The starting design is a 94-residue helical minibinder set against a putative cupredoxin-like copper-binding protein from Rhodovulum. None of the binders described here has been made or tested, and all structures and binding effects are predictions.

Target sequence: MKSLLVATALALASTTAVADGNASGHSHGQTSIGQPGSAAEADRSVTIRMVETADGMGFEPAALDVKQGETIRFEVENTGHMDHEIVLGTVEGNRAHMQKMAEMGPMRHHDPNALQLAPGKAGELVWTFSEPGSVQFACLIMGHMEAGMHGTITVN

Starting binder sequence: MEEELKGIPEDDRELFKLYAAHYKIMARALKKYARENAEEGEQKLYWDAFRRQDNNMGLEQLYRALGDDEEKYEKLKRIFEKYMREVAEELERE

Co-folded model of the target and the binder:
Amino acid sequence: MKSLLVATALALASTTAVADGNASGHSHGQTSIGQPGSAAEADRSVTIRMVETADGMGFEPAALDVKQGETIRFEVENTGHMDHEIVLGTVEGNRAHMQKMAEMGPMRHHDPNALQLAPGKAGELVWTFSEPGSVQFACLIMGHMEAGMHGTITVN
Amino acid sequence: MEEELKGIPEDDRELFKLYAAHYKIMARALKKYARENAEEGEQKLYWDAFRRQDNNMGLEQLYRALGDDEEKYEKLKRIFEKYMREVAEELERE
Repeated sequence: MKSLLVATALALASTTAVADGNASGHSHGQTSIGQPGSAAEADRSVTIRMVETADGMGFEPAALDVKQGETIRFEVENTGHMDHEIVLGTVEGNRAHMQKMAEMGPMRHHDPNALQLAPGKAGELVWTFSEPGSVQFACLIMGHMEAGMHGTITVN
Repeated sequence: MEEELKGIPEDDRELFKLYAAHYKIMARALKKYARENAEEGEQKLYWDAFRRQDNNMGLEQLYRALGDDEEKYEKLKRIFEKYMREVAEELERE
């Protein structure tokens, strides 16, 4: 069922939104997963490995607990032989992204909530988790999330 | 596939087999995901999009791993494309 169709058109009534942002740049509360942070202000660092196994692919670790308001510096390493990515989002938002890719073709993520890594490369993603709840991280290259490449950050 | 890889150096054959094995895993998982999460008419769209995307991404990665050896890449590309069709046929029977 779709409770999401009860969208309230409040955005037009209460803001003088001057454009810019593009595409899905109109952030809304239901899709809020926090905001970019700075490495100098990180409360701690967490290493995440992108891995390929005989039965699929995934992240190690695939689950993480963080405190509300915590800024995490993710140090991400692609240990596999394929391109991978890590995209922070809601489950619903990541599903919508996959739907859009199926309709329009592959898309690269250039937003601060995402990091793409070629085989053997490493990178950094810094995020502040301002809302309690769950945040998904996933590789949204078609086939990869479906083959197991996703995880959950629980914000307490 | 073993027969078609005859004459290819062993390290390249092992890398090729790794990509092929993961392609089949991804294809099966993607098809299952589409069946569970997409409307009947959209399932083909997911499958077609996967086949287009993976073809480019998987073959590009293989090319880079082979060190830009064009002749070897073209041979392996033809073998891989044949394998992708075989996987599609196999999954249609499931």

The binder's first helix runs along the site. Leu15, Leu18 and Tyr19 gather around target His81, and Tyr19 hydrogen-bonds to its backbone. His22 bonds to the backbone of target Thr53 and Gly56, Ile25 rests on target Asp55, and Met26, Ala29, Leu30 and Tyr33 cover the target loop from Gly143 to Ala147. The second helix lies over target Ala102 and Met142. From the third, Gln61 meets target Met82 and Asp83, and Arg64 forms a salt bridge with the latter.

Each candidate is built from, and compared with, the best design so far, called the template. Changes always concern the binder, and target residues are marked as such.

## Candidate 1

Isoleucine 25 to leucine, leucine 30 to phenylalanine and arginine 64 to tyrosine together signal a possible loss of predicted affinity. Position 25 trades target Asp55 for Ala147, while Phe30 extends from target Glu146 onto Met142 and Gly143. Tyr64, being uncharged, cannot keep the salt bridge, and His22 loses its bond to target Gly56. The wider aromatic contact apparently fails to offset the other alterations.

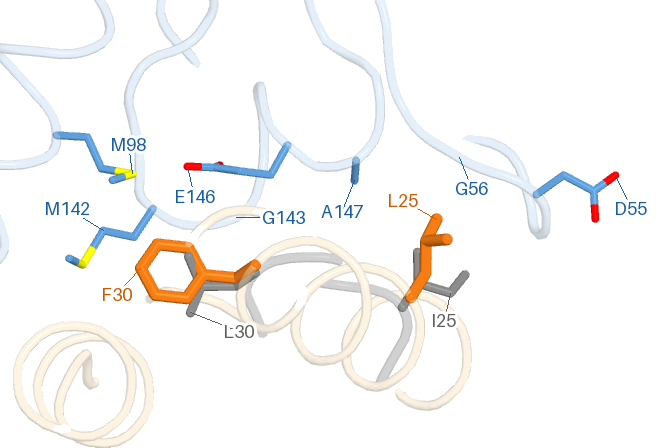
Leucine 30 to phenylalanine and isoleucine 25 to leucine near target Asp55, Met142, Glu146 and Ala147, with old side chains gray, new ones orange and target residues blue. Here and below, any dashes link polar atoms that lie close in one sampled model; the text goes by what most predictions agree on, which may be fewer bonds.

## Candidate 2

The computed effect of tyrosine 19 to alanine with alanine 29 to asparagine is unfavorable for binding. A methyl group cannot replace the ring that covered target His81 and Met82, or its hydrogen bond. The larger, polar Asn29 keeps target Glu146 but leaves Ala147. The binder shifts, and Leu18 also comes away from target His81.

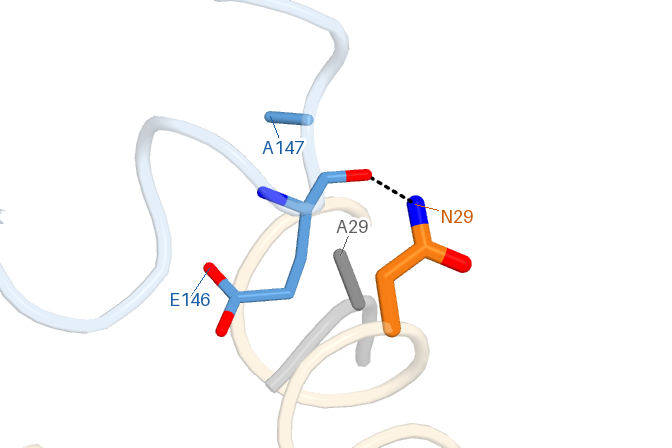
Alanine 29 to asparagine beside target Glu146 and Ala147.

## Candidate 3

As a result of tyrosine 19 to phenylalanine and phenylalanine 50 to glutamate, predicted affinity is lost. Phe19 still lies against target His81 and Met82 but lacks the hydroxyl for the backbone bond. On the second helix, Glu50 only grazes target Met142, where the ring had covered both Met142 and Gly143. A carboxylate is probably a poor match for that nonpolar patch, although either change could explain the decline and the accompanying shift in pose.

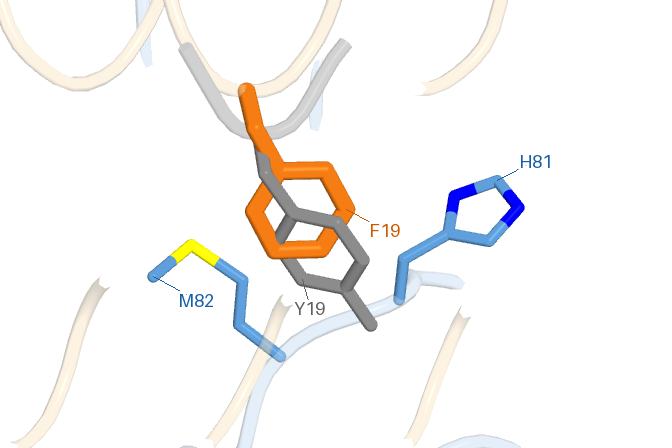
Tyrosine 19 to phenylalanine beside target His81 and Met82.

## Candidate 4

Under alanine 29 to arginine, phenylalanine 50 to leucine and glutamine 61 to glutamate, expected affinity goes down sharply. Arg29 gives up target Ala147, and the smaller Leu50 holds target Met142 without reaching Gly143. Glu61 places a negative charge near target Asp83, where a neutral amide had sat, so repulsion plausibly compounds the poorer packing.

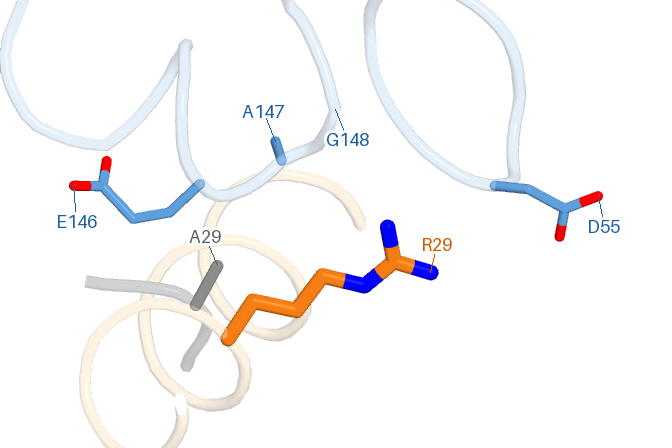
Alanine 29 to arginine near target Asp55, Glu146, Ala147 and Gly148.

## Candidate 5

With isoleucine 25 to asparagine and alanine 29 to isoleucine, the binder's modelled affinity moves far downward. Asn25 only skims the target loop from Ala54 to Gly56. Ile29 retains alanine's partners, yet His22 loses its backbone bonds and Leu15 leaves target His81. Extra bulk at 29, or weaker packing at 25, may unsettle the first helix.

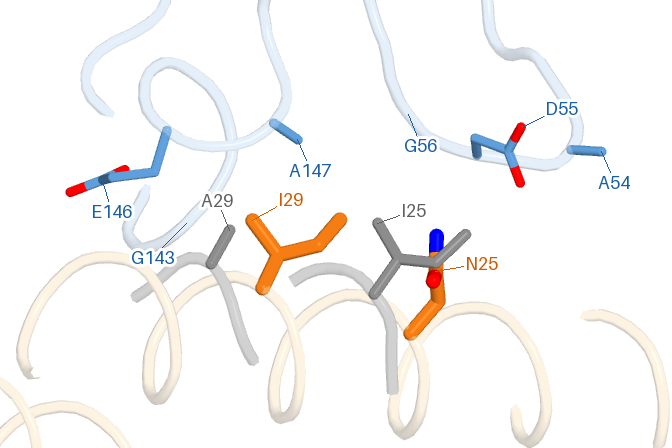
Alanine 29 to isoleucine and isoleucine 25 to asparagine near target Asp55, Gly56, Glu146 and Ala147.

## Candidate 6

Alanine 29 to arginine, glutamine 61 to leucine and arginine 64 to leucine point to a large possible loss of predicted affinity. The binder cannot be placed reliably, so no new contacts can explain the result. The arginine at 29, shared with candidate 4, is a suspect but is not isolated.

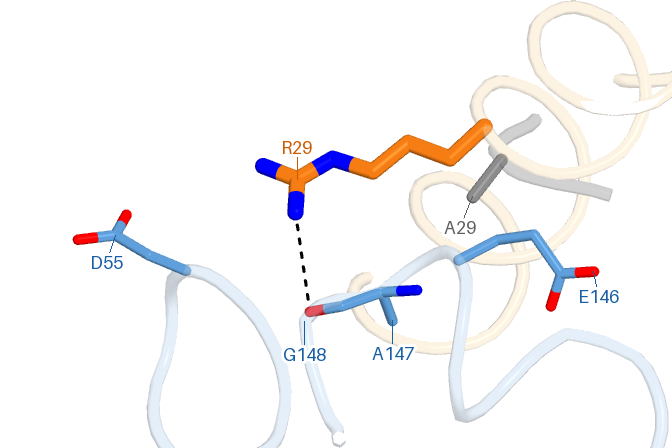
Alanine 29 to arginine, with target Asp55, Glu146, Ala147 and Gly148 drawn.

## Candidate 7

Alanine 49 to arginine with phenylalanine 50 to histidine is predicted to be strongly unfavorable for binding. Ala49 fitted against target Ala102 and Met142, whereas the long, charged Arg49 makes only glancing contact with target Ala102 and Glu103. The more polar His50 keeps target Met142 but not Gly143. This surface seems to prefer close nonpolar packing.

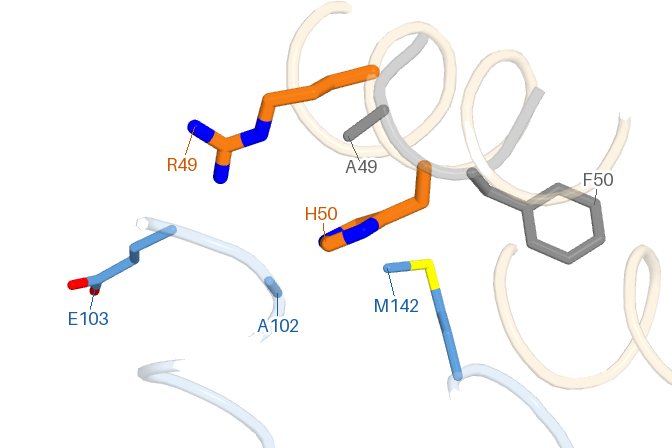
Alanine 49 to arginine and phenylalanine 50 to histidine near target Ala102, Glu103 and Met142, with the old binder laid onto the new pose.

## Candidate 8

Tyrosine 19 to histidine and isoleucine 25 to tyrosine result in a loss of computed affinity. Tyr25 spreads from target Asp55 onto Gly56 and Ala147, but the shorter His19 scarcely reaches target His81 and Met82, and His22 loses its bond to target Gly56. As in candidates 2 and 3, replacing Tyr19 removes its hydrogen bond, suggesting that both ring and hydroxyl are useful.

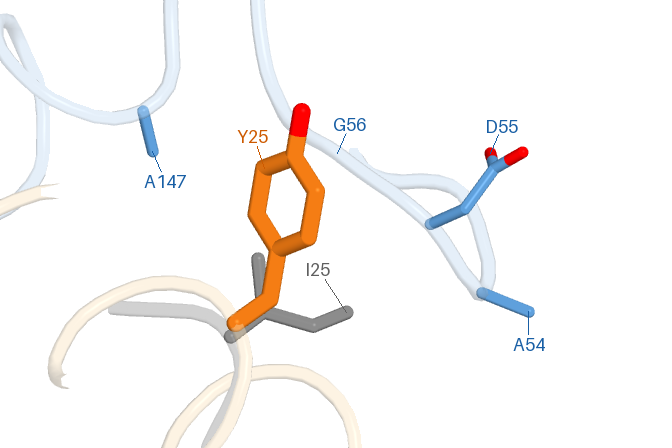
Isoleucine 25 to tyrosine near target Ala54, Asp55, Gly56 and Ala147.

## Candidate 9

Under glutamine 61 to threonine and arginine 64 to leucine, predicted affinity holds roughly steady, and the template is kept. Thr61 withdraws from target Met82 and Asp83 to brush His81 and Pro119, while Leu64 finds no stable partner. The salt bridge therefore appears dispensable here, which makes it a doubtful explanation for candidates 1 and 6.

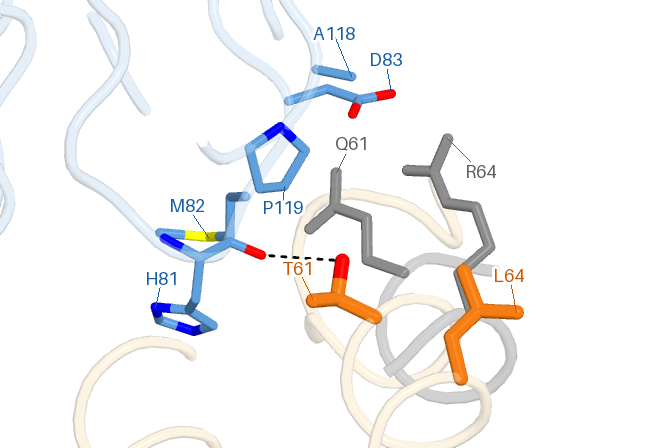
Glutamine 61 to threonine and arginine 64 to leucine near target His81, Met82, Asp83 and Pro119.

## Candidate 10

With tyrosine 33 to tryptophan and asparagine 37 to serine, the binder's expected affinity moves upward. Tyr33 lay on target Met145 and Glu146; the larger indole keeps Glu146 and reaches Arg95 and Met98 on a target helix. Asn37 hardly met target Arg95, but Ser37 bonds to it through the binder backbone, and Glu42 adds a salt bridge to it. This attachment seems to outweigh the loss of His22's backbone bonds, though neither change can be credited alone. Both pass into the new template.

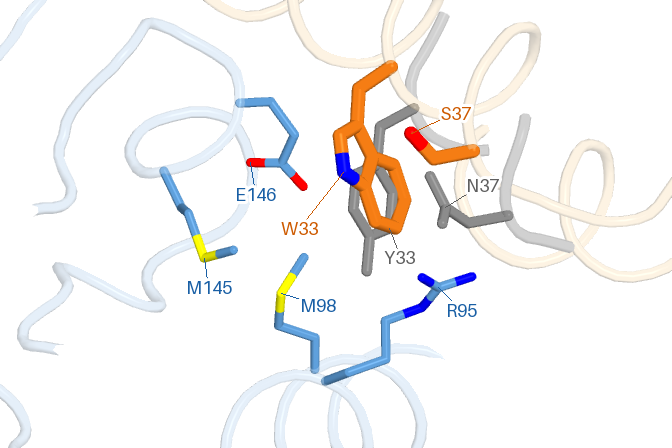
Tyrosine 33 to tryptophan and asparagine 37 to serine near target Arg95, Met98, Met145 and Glu146.

## Candidate 11

Histidine 22 to methionine with leucine 30 to phenylalanine raises a possible loss of predicted affinity. In the new template, His22 hydrogen-bonds to target Glu52 and touches Met82. Met22 lies against target Glu52 and Met57 but cannot donate that bond, and Tyr19 takes up bonding to target Glu52. Phe30 merely repeats the contacts leucine now makes. The decline may reflect looser packing nearby, as Leu18 leaves target His81 and Met26 leaves target Met82 and His144.

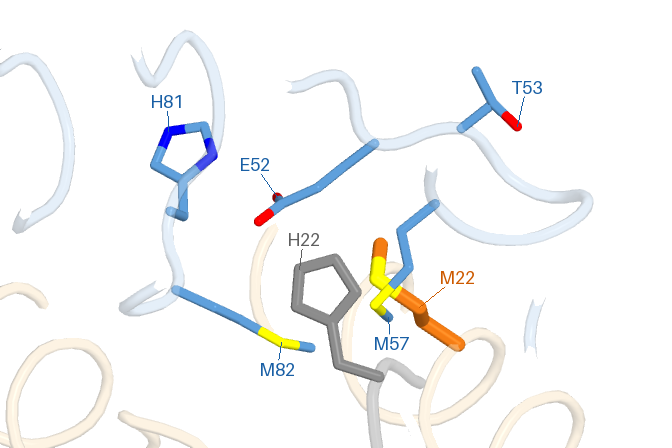
Histidine 22 to methionine near target Glu52, Thr53, Met57 and Met82.

## Candidate 12

The modelled effect of methionine 26 to alanine with leucine 30 to phenylalanine is about neutral for binding. Ala26 gives up target Met57, Met82 and His144, keeping only Gly143, while Phe30 again matches leucine's partners. The contacts do not explain why so much lost packing is tolerated. Neither change is retained.

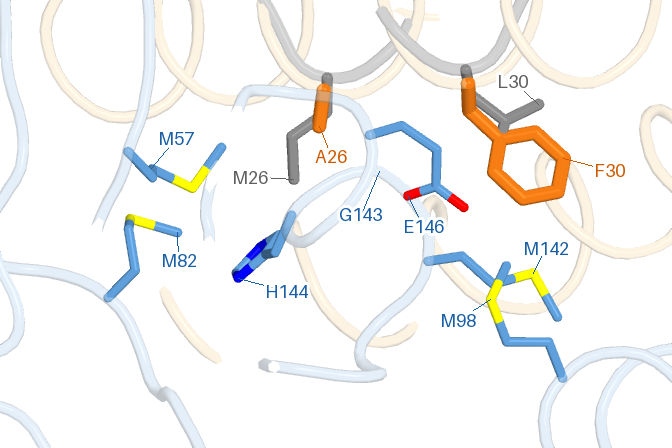
Methionine 26 to alanine and leucine 30 to phenylalanine near target Met57, Met82, Gly143 and His144.

## Candidate 13

As a result of leucine 18 to histidine, histidine 22 to methionine and aspartate 54 to asparagine, predicted affinity is neither clearly gained nor lost. His18 stays on target His81 and bonds to target Glu52, perhaps standing in for His22, while Met22 nestles against target Glu52, Met57 and Met82. In the binder loop, Asp54 only grazed target Pro106, whereas the amide of Asn54 can donate a hydrogen bond and finds the backbone of target Met142. The template stands.

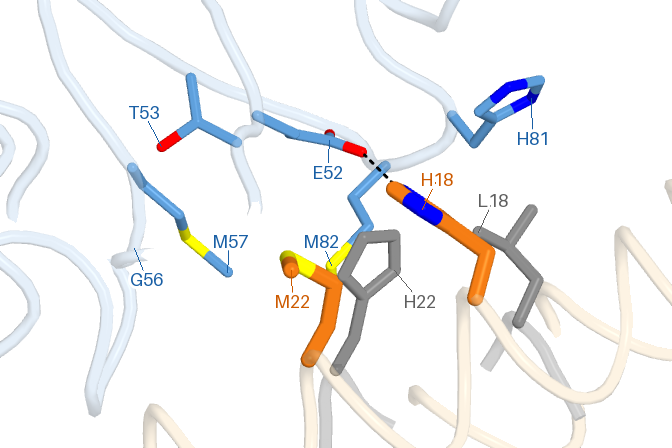
Histidine 22 to methionine and leucine 18 to histidine near target Glu52, Met57, His81 and Met82.

## Candidate 14

Under tryptophan 33 to arginine and alanine 49 to leucine, computed affinity goes down steeply. Arg33 still touches target Glu146 but loses Met98 and brings a positive charge close to target Arg95, whose bond with Ser37 disappears. Leu49 adds target Met98 to its partners, while Leu45 leaves target Ala102. Repulsion at 33 and crowding at 49 are both plausible causes.

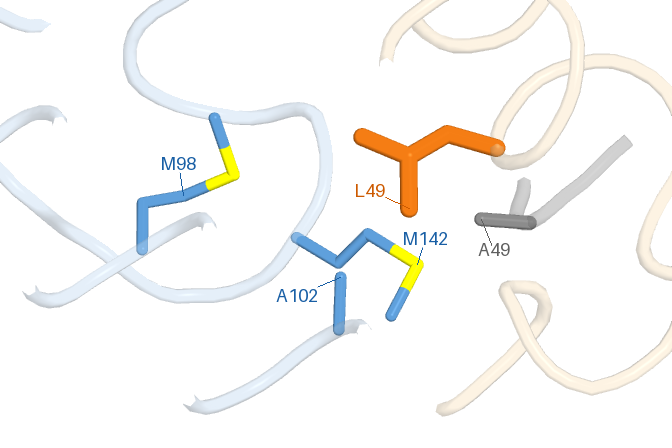
Alanine 49 to leucine near target Met98, Ala102 and Met142, with the old binder laid onto the new pose.

## Candidate 15

With leucine 18 to histidine, glycine 58 to isoleucine and glutamine 61 to valine, the binder's predicted affinity moves upward. His18 again bonds to target Glu52 while touching His81, and His22, kept this time, recovers its backbone bonds to target Thr53 and Gly56. Gly58 had no steady partner; Ile58 now joins Val61 against target Met82, at the price of Gln61's bond to the backbone of target Asp83. Branched nonpolar side chains should suit a methionine, although the individual contributions are not separated. All three changes are kept.

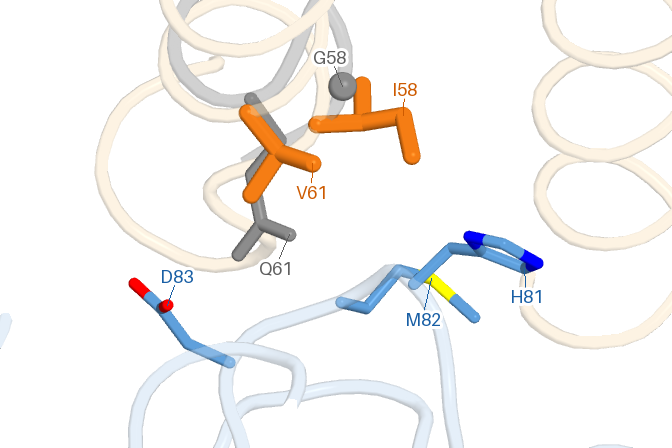
Glutamine 61 to valine and glycine 58 to isoleucine near target His81, Met82 and Asp83.

## What the target asks of a binder

Candidate 15 is the best design overall. It carries His18, Trp33, Ser37, Ile58 and Val61, and is predicted to bind far better than the start, with a confidently modelled interface.

Final binder sequence: MEEELKGIPEDDRELFKHYAAHYKIMARALKKWARESAEEGEQKLYWDAFRRQDNNMILEVLYRALGDDEEKYEKLKRIFEKYMREVAEELERE

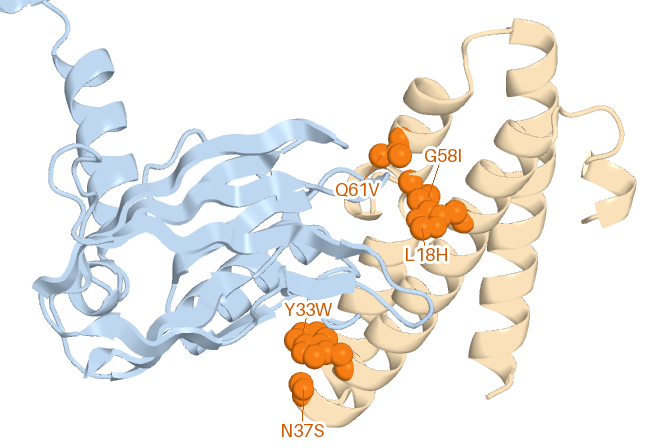
The whole final complex, with the target pale blue, the binder pale orange and side chains that differ from the start as orange spheres.

Since every candidate combines changes, preferences at single positions remain inferences. Around target Glu52, His81 and the Thr53 to Gly56 loop, the predictions favor hydrogen-bonding rings: tyrosine at 19 and histidines at 18 and 22. They favor branched nonpolar residues at 58 and 61 against target Met82, and tryptophan at 33 against target Met98 and Glu146, with serine at 37 beside target Arg95. Phenylalanine at 50 suits target Met142 and Gly143, and isoleucine at 25 is not bettered. Met26 and the Arg64 salt bridge appear more negotiable.

The predictions argue against enlarging the alanines at 29 and 49, placing charge at 50, or bringing like charges together, whether an acid at 61 near target Asp83 or an arginine at 33 near target Arg95.